Mutations in a minibinder designed against a Pedobacter response regulator

The target is a response regulator transcription factor from Pedobacter, possibly represented here by a single domain.

Target sequence: MKSKIYILEDNEDILEIMSESLEIAGYEVNGYTNVADFKKAMNIATPDLFLIDVILPDGHGINLCEDLKLNRSTRHLPVILLTAHSEIQKMKIRSRADDFIAKPFQMEDLIKRISNQLS

Starting minibinder sequence: MRRTIALSLSVNGRRFDVEFTYDDDEKVAELKSAEGFTEEELERIRNAPPRELVRGLIRILRRAQ

Structure prediction before any mutation:
């Protein structure tokens, strides 16, 4: 049974290549371009890991991460935040996310960090 | 904004190493390096319009599965 990842990234091309890269690495991936669609999916099912861009068209990834960590059904699930390099230290102080990746990043590094969180 | 994407993947025993930049504002990609592709695949990538480069890469990866 493959581990399932939800990705929240507003750029469709980047979301698609990230999704394909993770599927090739052996994960099941659902991608969302906005917070509203992400929340609709959460009403149906939960993944094994969340990958969330901090800046989104209809919300802020830190607030979503906080909601996930407050909810009993999701608080134990890993959350990785993608943020600007200049913001990463602030995000580490202000967020309960399990890991942080500075943009720009290499997909090989992202895959390694996901594997670490799921092991 | 421009992003650099570096991808190293093994698909069905084939190793792909590719690097490209992506301009979020123009929605175009520029290939910087590509290894593990056949000559035919490289020709398709190099001849693709900049707006289609990422989709072209995805098609190649999917066919290799």
């Amino acid at each position: 049974m493959k581990s399932k990842i939800y990705i929240l990234e507003d750029n469709e091309d980047i979301l698609e290549i990230m999704s394909e890269s993770l599927e090739i690495a052996g994960y099941e991936v659902n991608g969302y371009t906005n917070v509203a669609d992400f929340k609709k999916a959460m009403n149906i099912a939960t993944p094994d890991l969340f990958l969330i861009d901090v800046i989104l068209p209809d919300g802020h990834g830190i607030n979503l991460c906080e909601d996930l960590k407050l909810n009993r059904s999701t608080r134990h699930l890993p959350v990785i935040l993608l943020t600007a390099h200049s913001e990463i230290q602030k995000m580490k102080i202000r967020s309960r996310a399990d890991d942080f990746i500075a943009k720009p990043f290499q997909m090989e590094d992202l895959i390694k960090r996901i594997s670490n969180q799921l092991s | 904004m421009r992003r650099t994407i570096a991808l190293s993947l093994s698909v069905n025993g084939r190793r792909f190493d590719v690097e490209f930049t992506y301009d979020d504002d123009e929605k175009v990609a520029e290939l910087k390096s590509a290894e593990g592709f056949t000559e035919e695949e490289l020709e398709r990538i190099r001849n693709a319009p900049p707006r289609e480069l990422v989709r072209g890469l995805i098609r190649i990866l999917r066919r290799a599965q």

All structures and changes in binding described below are computational predictions, not experimental observations.

1. D24S is predicted to destabilize the complex. In the parent, the binder's loop residue D24 hydrogen-bonds to target N11. Serine is shorter and uncharged, and may be unable to maintain that bond, although the variant cannot be placed on the target reliably enough to tell.

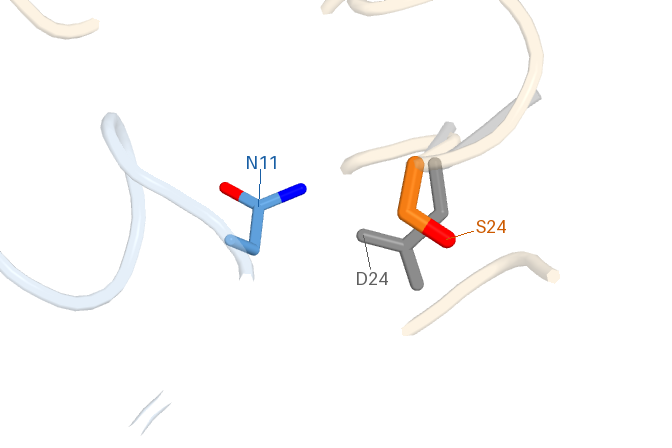
D24S beside target N11, with the old side chain in gray, the new one in orange and the target in blue. Throughout, dashed lines are the polar contacts of just the one model drawn; only those that persist from model to model count as bonds in the text.

2. R3K is predicted to be deleterious. Binder R3, on the first strand, forms a salt bridge with target E9. Lysine keeps the charge but lacks the reach and the multiple hydrogen-bonding geometries of arginine. The variant's position is uncertain, but charge alone appears insufficient here.

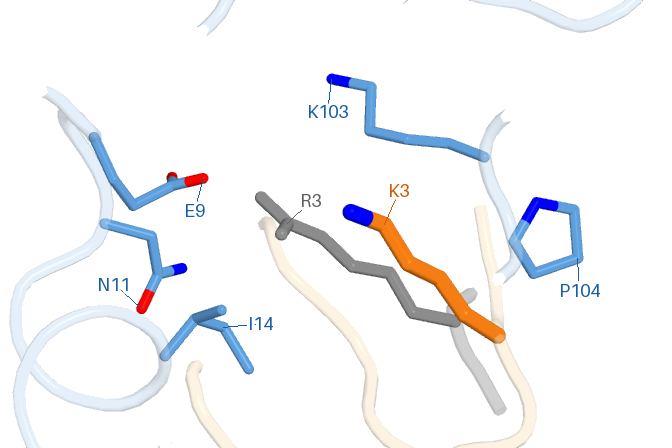
R3K overlaid on the parent's pose, with target E9, N11, I14, K103 and P104.

3. With R3K+L61V, the binder is predicted to bind much worse, and no dependable arrangement emerges. Besides altering the partner of target E9, this variant shortens binder L61, which only grazes target I17 and I24 from the second helix. The penalty exceeds that of R3K alone, suggesting a further cost from valine, perhaps because β-branched residues suit helices poorly.

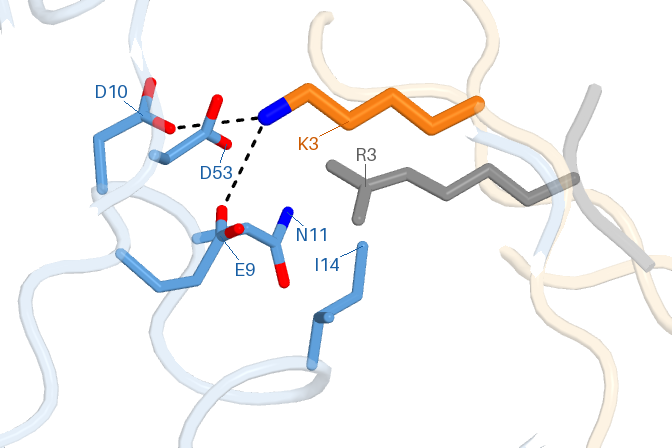
R3K among target E9, D10, N11, I14 and D53.

4. V11F+Y22I is predicted to destabilize the complex severely. In the parent, binder V11 rests against target I24, while Y22, on the second strand, lies against target N11, D13 and I14 and hydrogen-bonds to D13. Isoleucine cannot supply that bond, and phenylalanine may crowd I24. The variant's pose is unresolved, and the two effects cannot be separated.

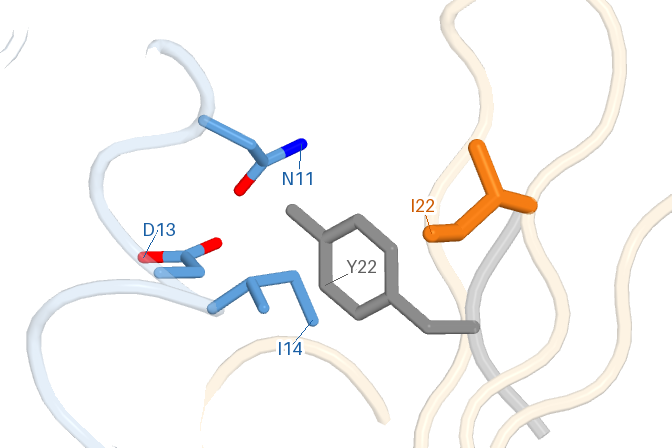
Y22I superimposed on the parent's pose, near target N11, D13 and I14.

5. S8I is predicted to be neutral. Binder S8, on the first strand, makes only marginal contact with target E108, whereas isoleucine lies against both Q106 and E108. These neighbors are polar, which may be why the added hydrophobic surface brings no advantage. The parent is retained.

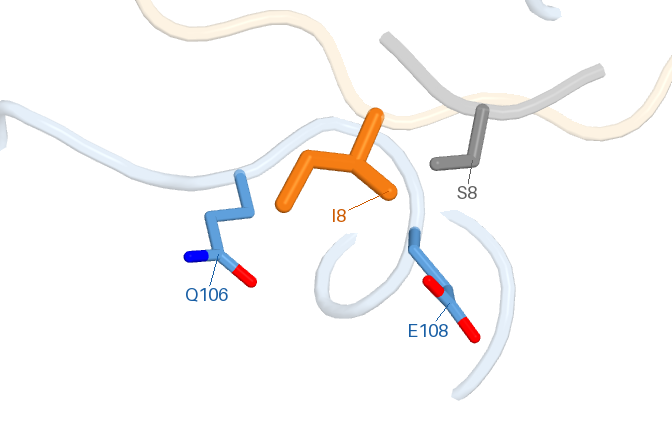
S8I next to target Q106 and E108.

6. For L7S, the prediction is much worse binding. Binder L7 extends from the first strand to meet target I17 and M107. A small polar residue would probably leave these hydrophobic side chains poorly covered, although the modelled placement is too uncertain to confirm it.

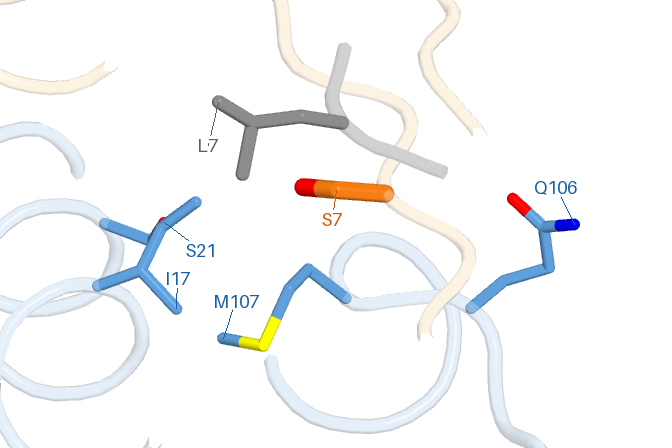
L7S with target I17, S21, Q106 and M107.

7. S8A leaves the predicted stability of the complex essentially unchanged. Alanine brushes target Q106 and E108, where serine brushed only E108, and elsewhere binder F20 comes against target I17. The serine hydroxyl seems dispensable in this parent, and the mutation is not carried forward.

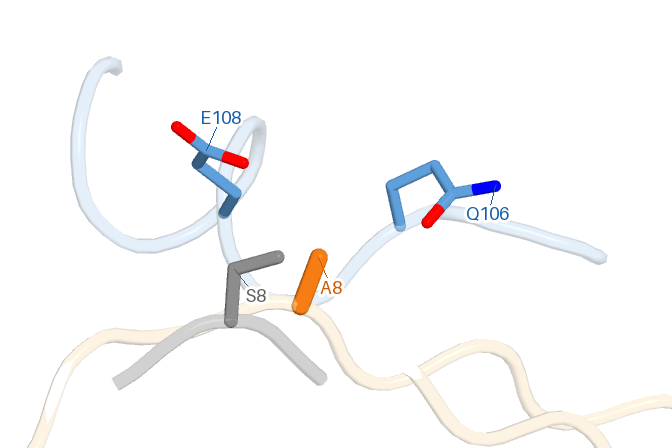
S8A alongside target Q106 and E108.

8. L61K is predicted to be strongly deleterious, and the variant has no well-defined pose. The faint contacts of binder L61 with target I17 and I24 do not explain so large an effect. Taken with the L61V pairing, the result suggests that leucine supports the binder's own packing or shields the hydrophobic interface, roles for which lysine is too polar and valine too short.

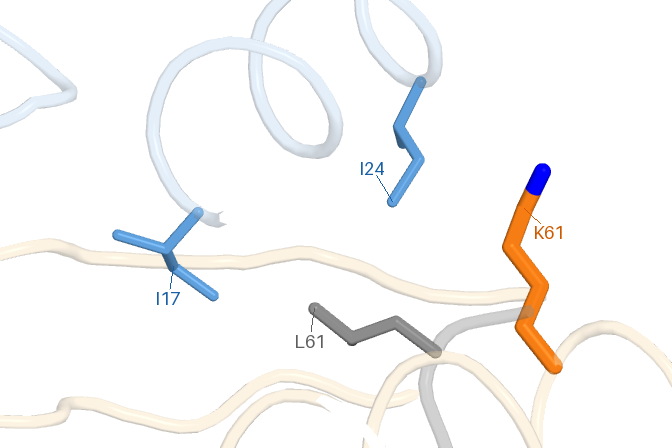
L61K laid onto the parent's pose, beside target I17 and I24.

9. A6E is predicted to bind about as well as the parent. Like alanine, glutamate at this first-strand position contacts target Q106 and keeps the main-chain hydrogen bond to target M107. Binder F20 also gains contact with target I17. The longer, charged side chain finds no new partner, and the parent stands.

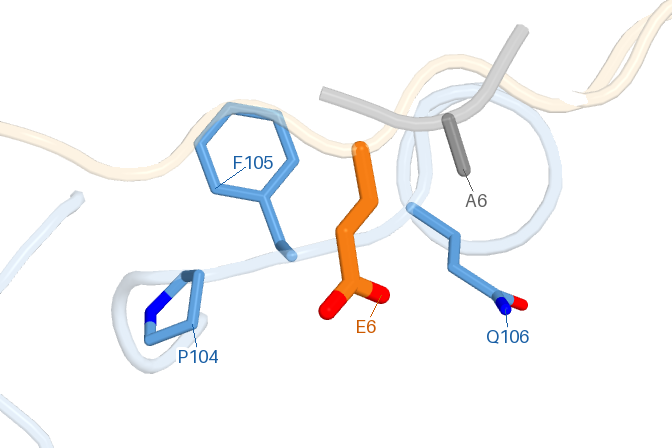
A6E near target P104, F105 and Q106.

10. R3L+R62A is predicted to destabilize the complex. In the parent, binder R3 pairs with target E9, and R62, on the second helix, forms salt bridges with target E16 and E20 while lying against E20. Neither replacement can pair with an acid. Lost charge complementarity is a plausible cause, but the pose is doubtful and each mutation's share is unknown.

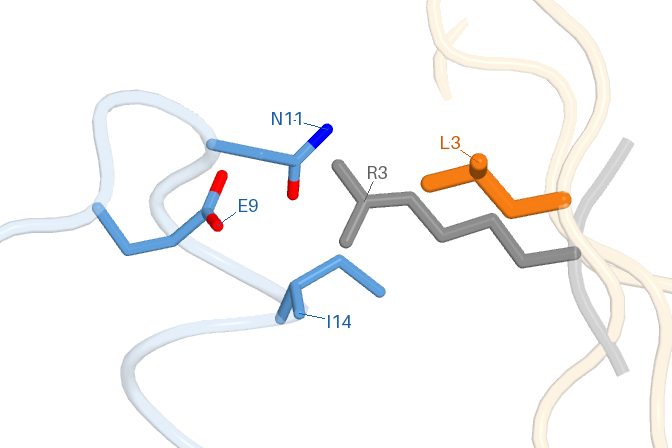
R3L with target E9, N11 and I14.

11. I5F+R55Q is predicted to be beneficial. On the binder's first strand, I5 contacts only target I14, whereas the larger phenylalanine ring also reaches I17, M18 and M107, filling out a hydrophobic patch. On the second helix, R55 scarcely meets target D13, while glutamine hydrogen-bonds to D13 and E16. Either mutation, or both, could account for the gain, and this variant becomes the parent.

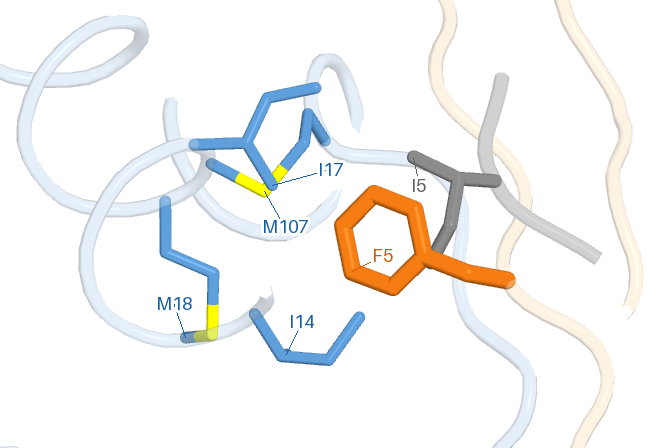
I5F among target I14, I17, M18 and M107.

12. F5A is predicted to bind far worse than the new parent. Alanine keeps only a glancing contact with target I14 and loses I17, M18 and M107. Elsewhere, binder R3 gains a salt bridge with target D10 and binder L7 contacts target I17, while the bridge from binder R62 to target E16 disappears. Hydrophobic bulk at position 5 appears essential even with Q55 present, though this does not show which mutation produced the preceding gain.

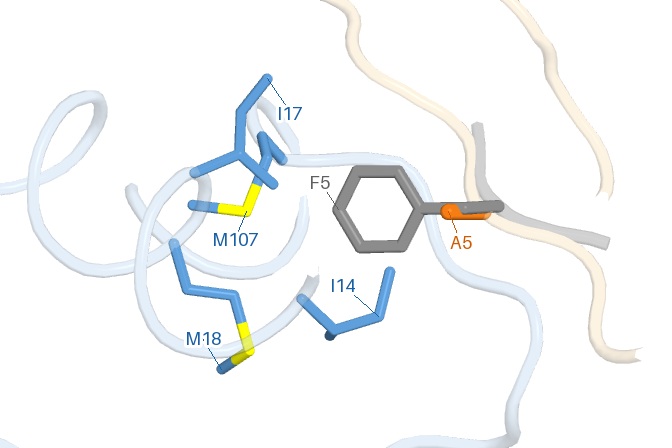
F5A facing target I14, I17, M18 and M107.

13. A6L is predicted to stabilize the complex substantially. In the parent, binder A6 contacts only target Q106. Leucine extends across target P104, F105 and Q106, and the main-chain hydrogen bond to target M107, seen in the starting design but absent from this parent, returns. Since glutamate was neutral here earlier, the gain probably reflects nonpolar surface more than size alone. This variant becomes the parent.

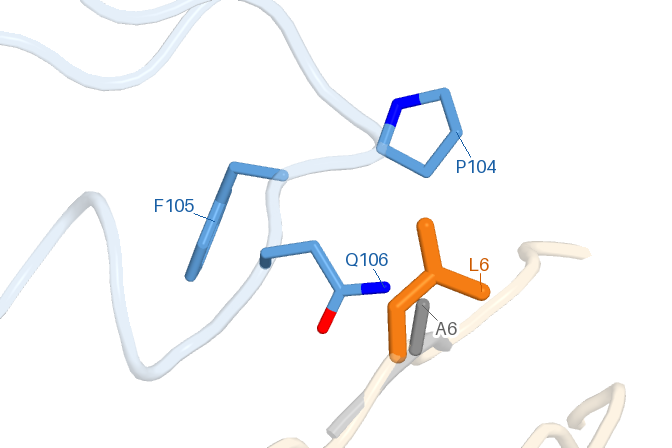
A6L against target P104, F105 and Q106.

14. The predicted effect of L9I is neutral. Both isomers contact target S21 and I24 from the binder's first strand, so the site seems to accept either branching pattern. Binder Q55 loses its hydrogen bond to target D13 without evident cost. The parent keeps L9.

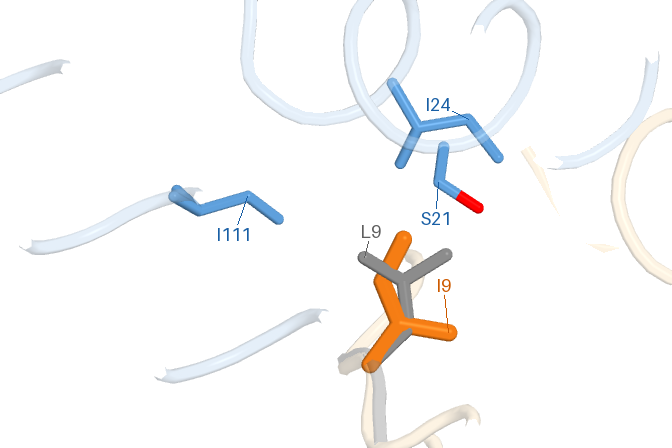
L9I with target S21, I24 and I111.

15. T4E+L6N is predicted to be deleterious. Binder position 4, on the first strand, contacts target P104 as either threonine or glutamate. Asparagine at position 6 keeps target Q106 and the main-chain bond to M107, but loses the contacts that leucine makes with P104 and F105. That loss is the likelier cause, in keeping with A6L, although a contribution from T4E cannot be excluded.

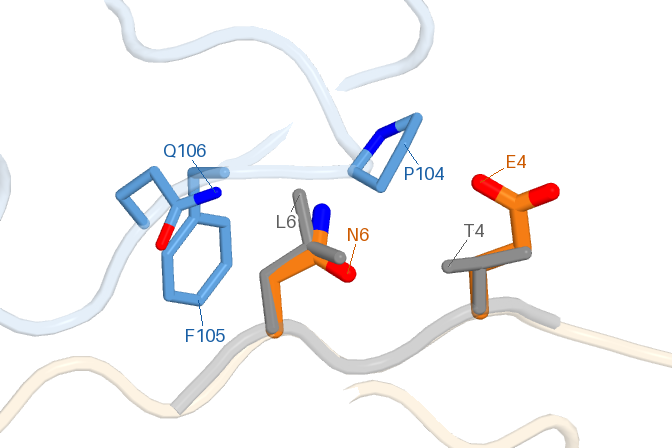
T4E and L6N beside target P104, F105 and Q106.

16. With V11L, the binder is predicted to bind worse. Valine and leucine both contact target I24, so the contacts offer no explanation. Valine's compactness or its preference for strands may matter, which would also fit the poor result of the variant containing V11F.

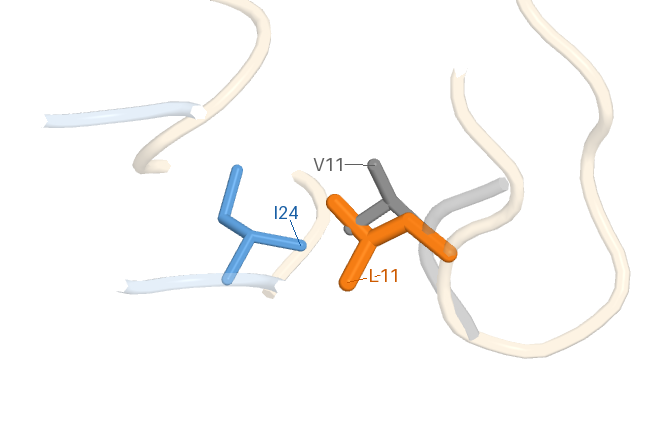
V11L next to target I24.

17. S8M+I58E is predicted to destabilize the complex greatly, and its pose cannot be established. In this parent, binder S8 hydrogen-bonds to target Q106 and E108 through side-chain and main-chain atoms, and methionine lacks the hydroxyl. Binder I58, on the second helix, lies against target E16, I17 and E20, so glutamate would put a negative charge beside a hydrophobic residue and between acids. I58E is a plausible culprit, but position 8 proved tolerant only in a parent without these hydrogen bonds, so neither mutation can be singled out.

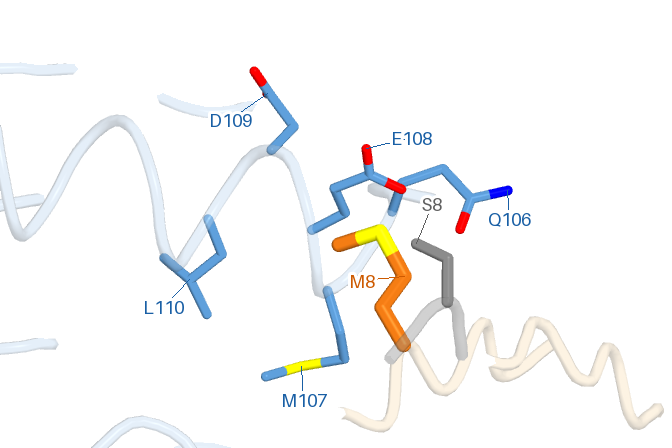
S8M overlaid on the parent's pose, with target Q106, M107, E108, D109 and L110.

The best design overall carries I5F+A6L+R55Q. It is predicted to bind far better than the starting design, and its interface is modelled with confidence.

Final minibinder sequence: MRRTFLLSLSVNGRRFDVEFTYDDDEKVAELKSAEGFTEEELERIRNAPPRELVQGLIRILRRAQ

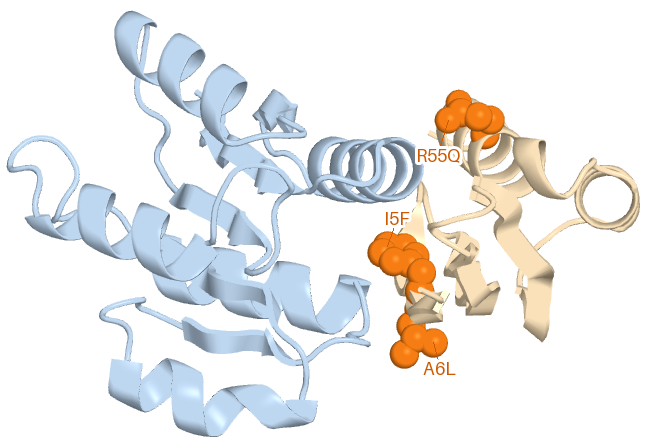
The final complex, with the target in pale blue, the binder in pale orange and the side chains that differ from the start as orange spheres.

The predictions favor a binder whose first strand hydrogen-bonds to the target's main chain at M107 and E108 while presenting large hydrophobic side chains. Phenylalanine at binder position 5 covers target I14, I17, M18 and M107, leucine at 6 covers P104 through Q106, and leucine at 7 meets M107. Toward target I24, binder position 9 accepts leucine or isoleucine, while 11 prefers valine to leucine. On the second helix, leucine is favored at 61 despite its slight contact, and I58 provides a hydrophobic partner for target I17.

Around this core, the predictions favor polar groups matched to a largely acidic rim. Arginine at binder position 3, which lysine does not replace, pairs with target E9, D10 and D53 in the final model, and D24 hydrogen-bonds to target N11. Binder Y22 and Q55 bond to target D13, and R62 pairs with target E16 and E20, although their individual contributions are not isolated. Binder position 8 offers no predicted gain from the substitutions tried. The changes to avoid are small residues at binder positions 5 and 7, shortening or charging L61, weakening the polar anchors at 3 and 24, and probably placing a polar residue at 6 or an acid at 58.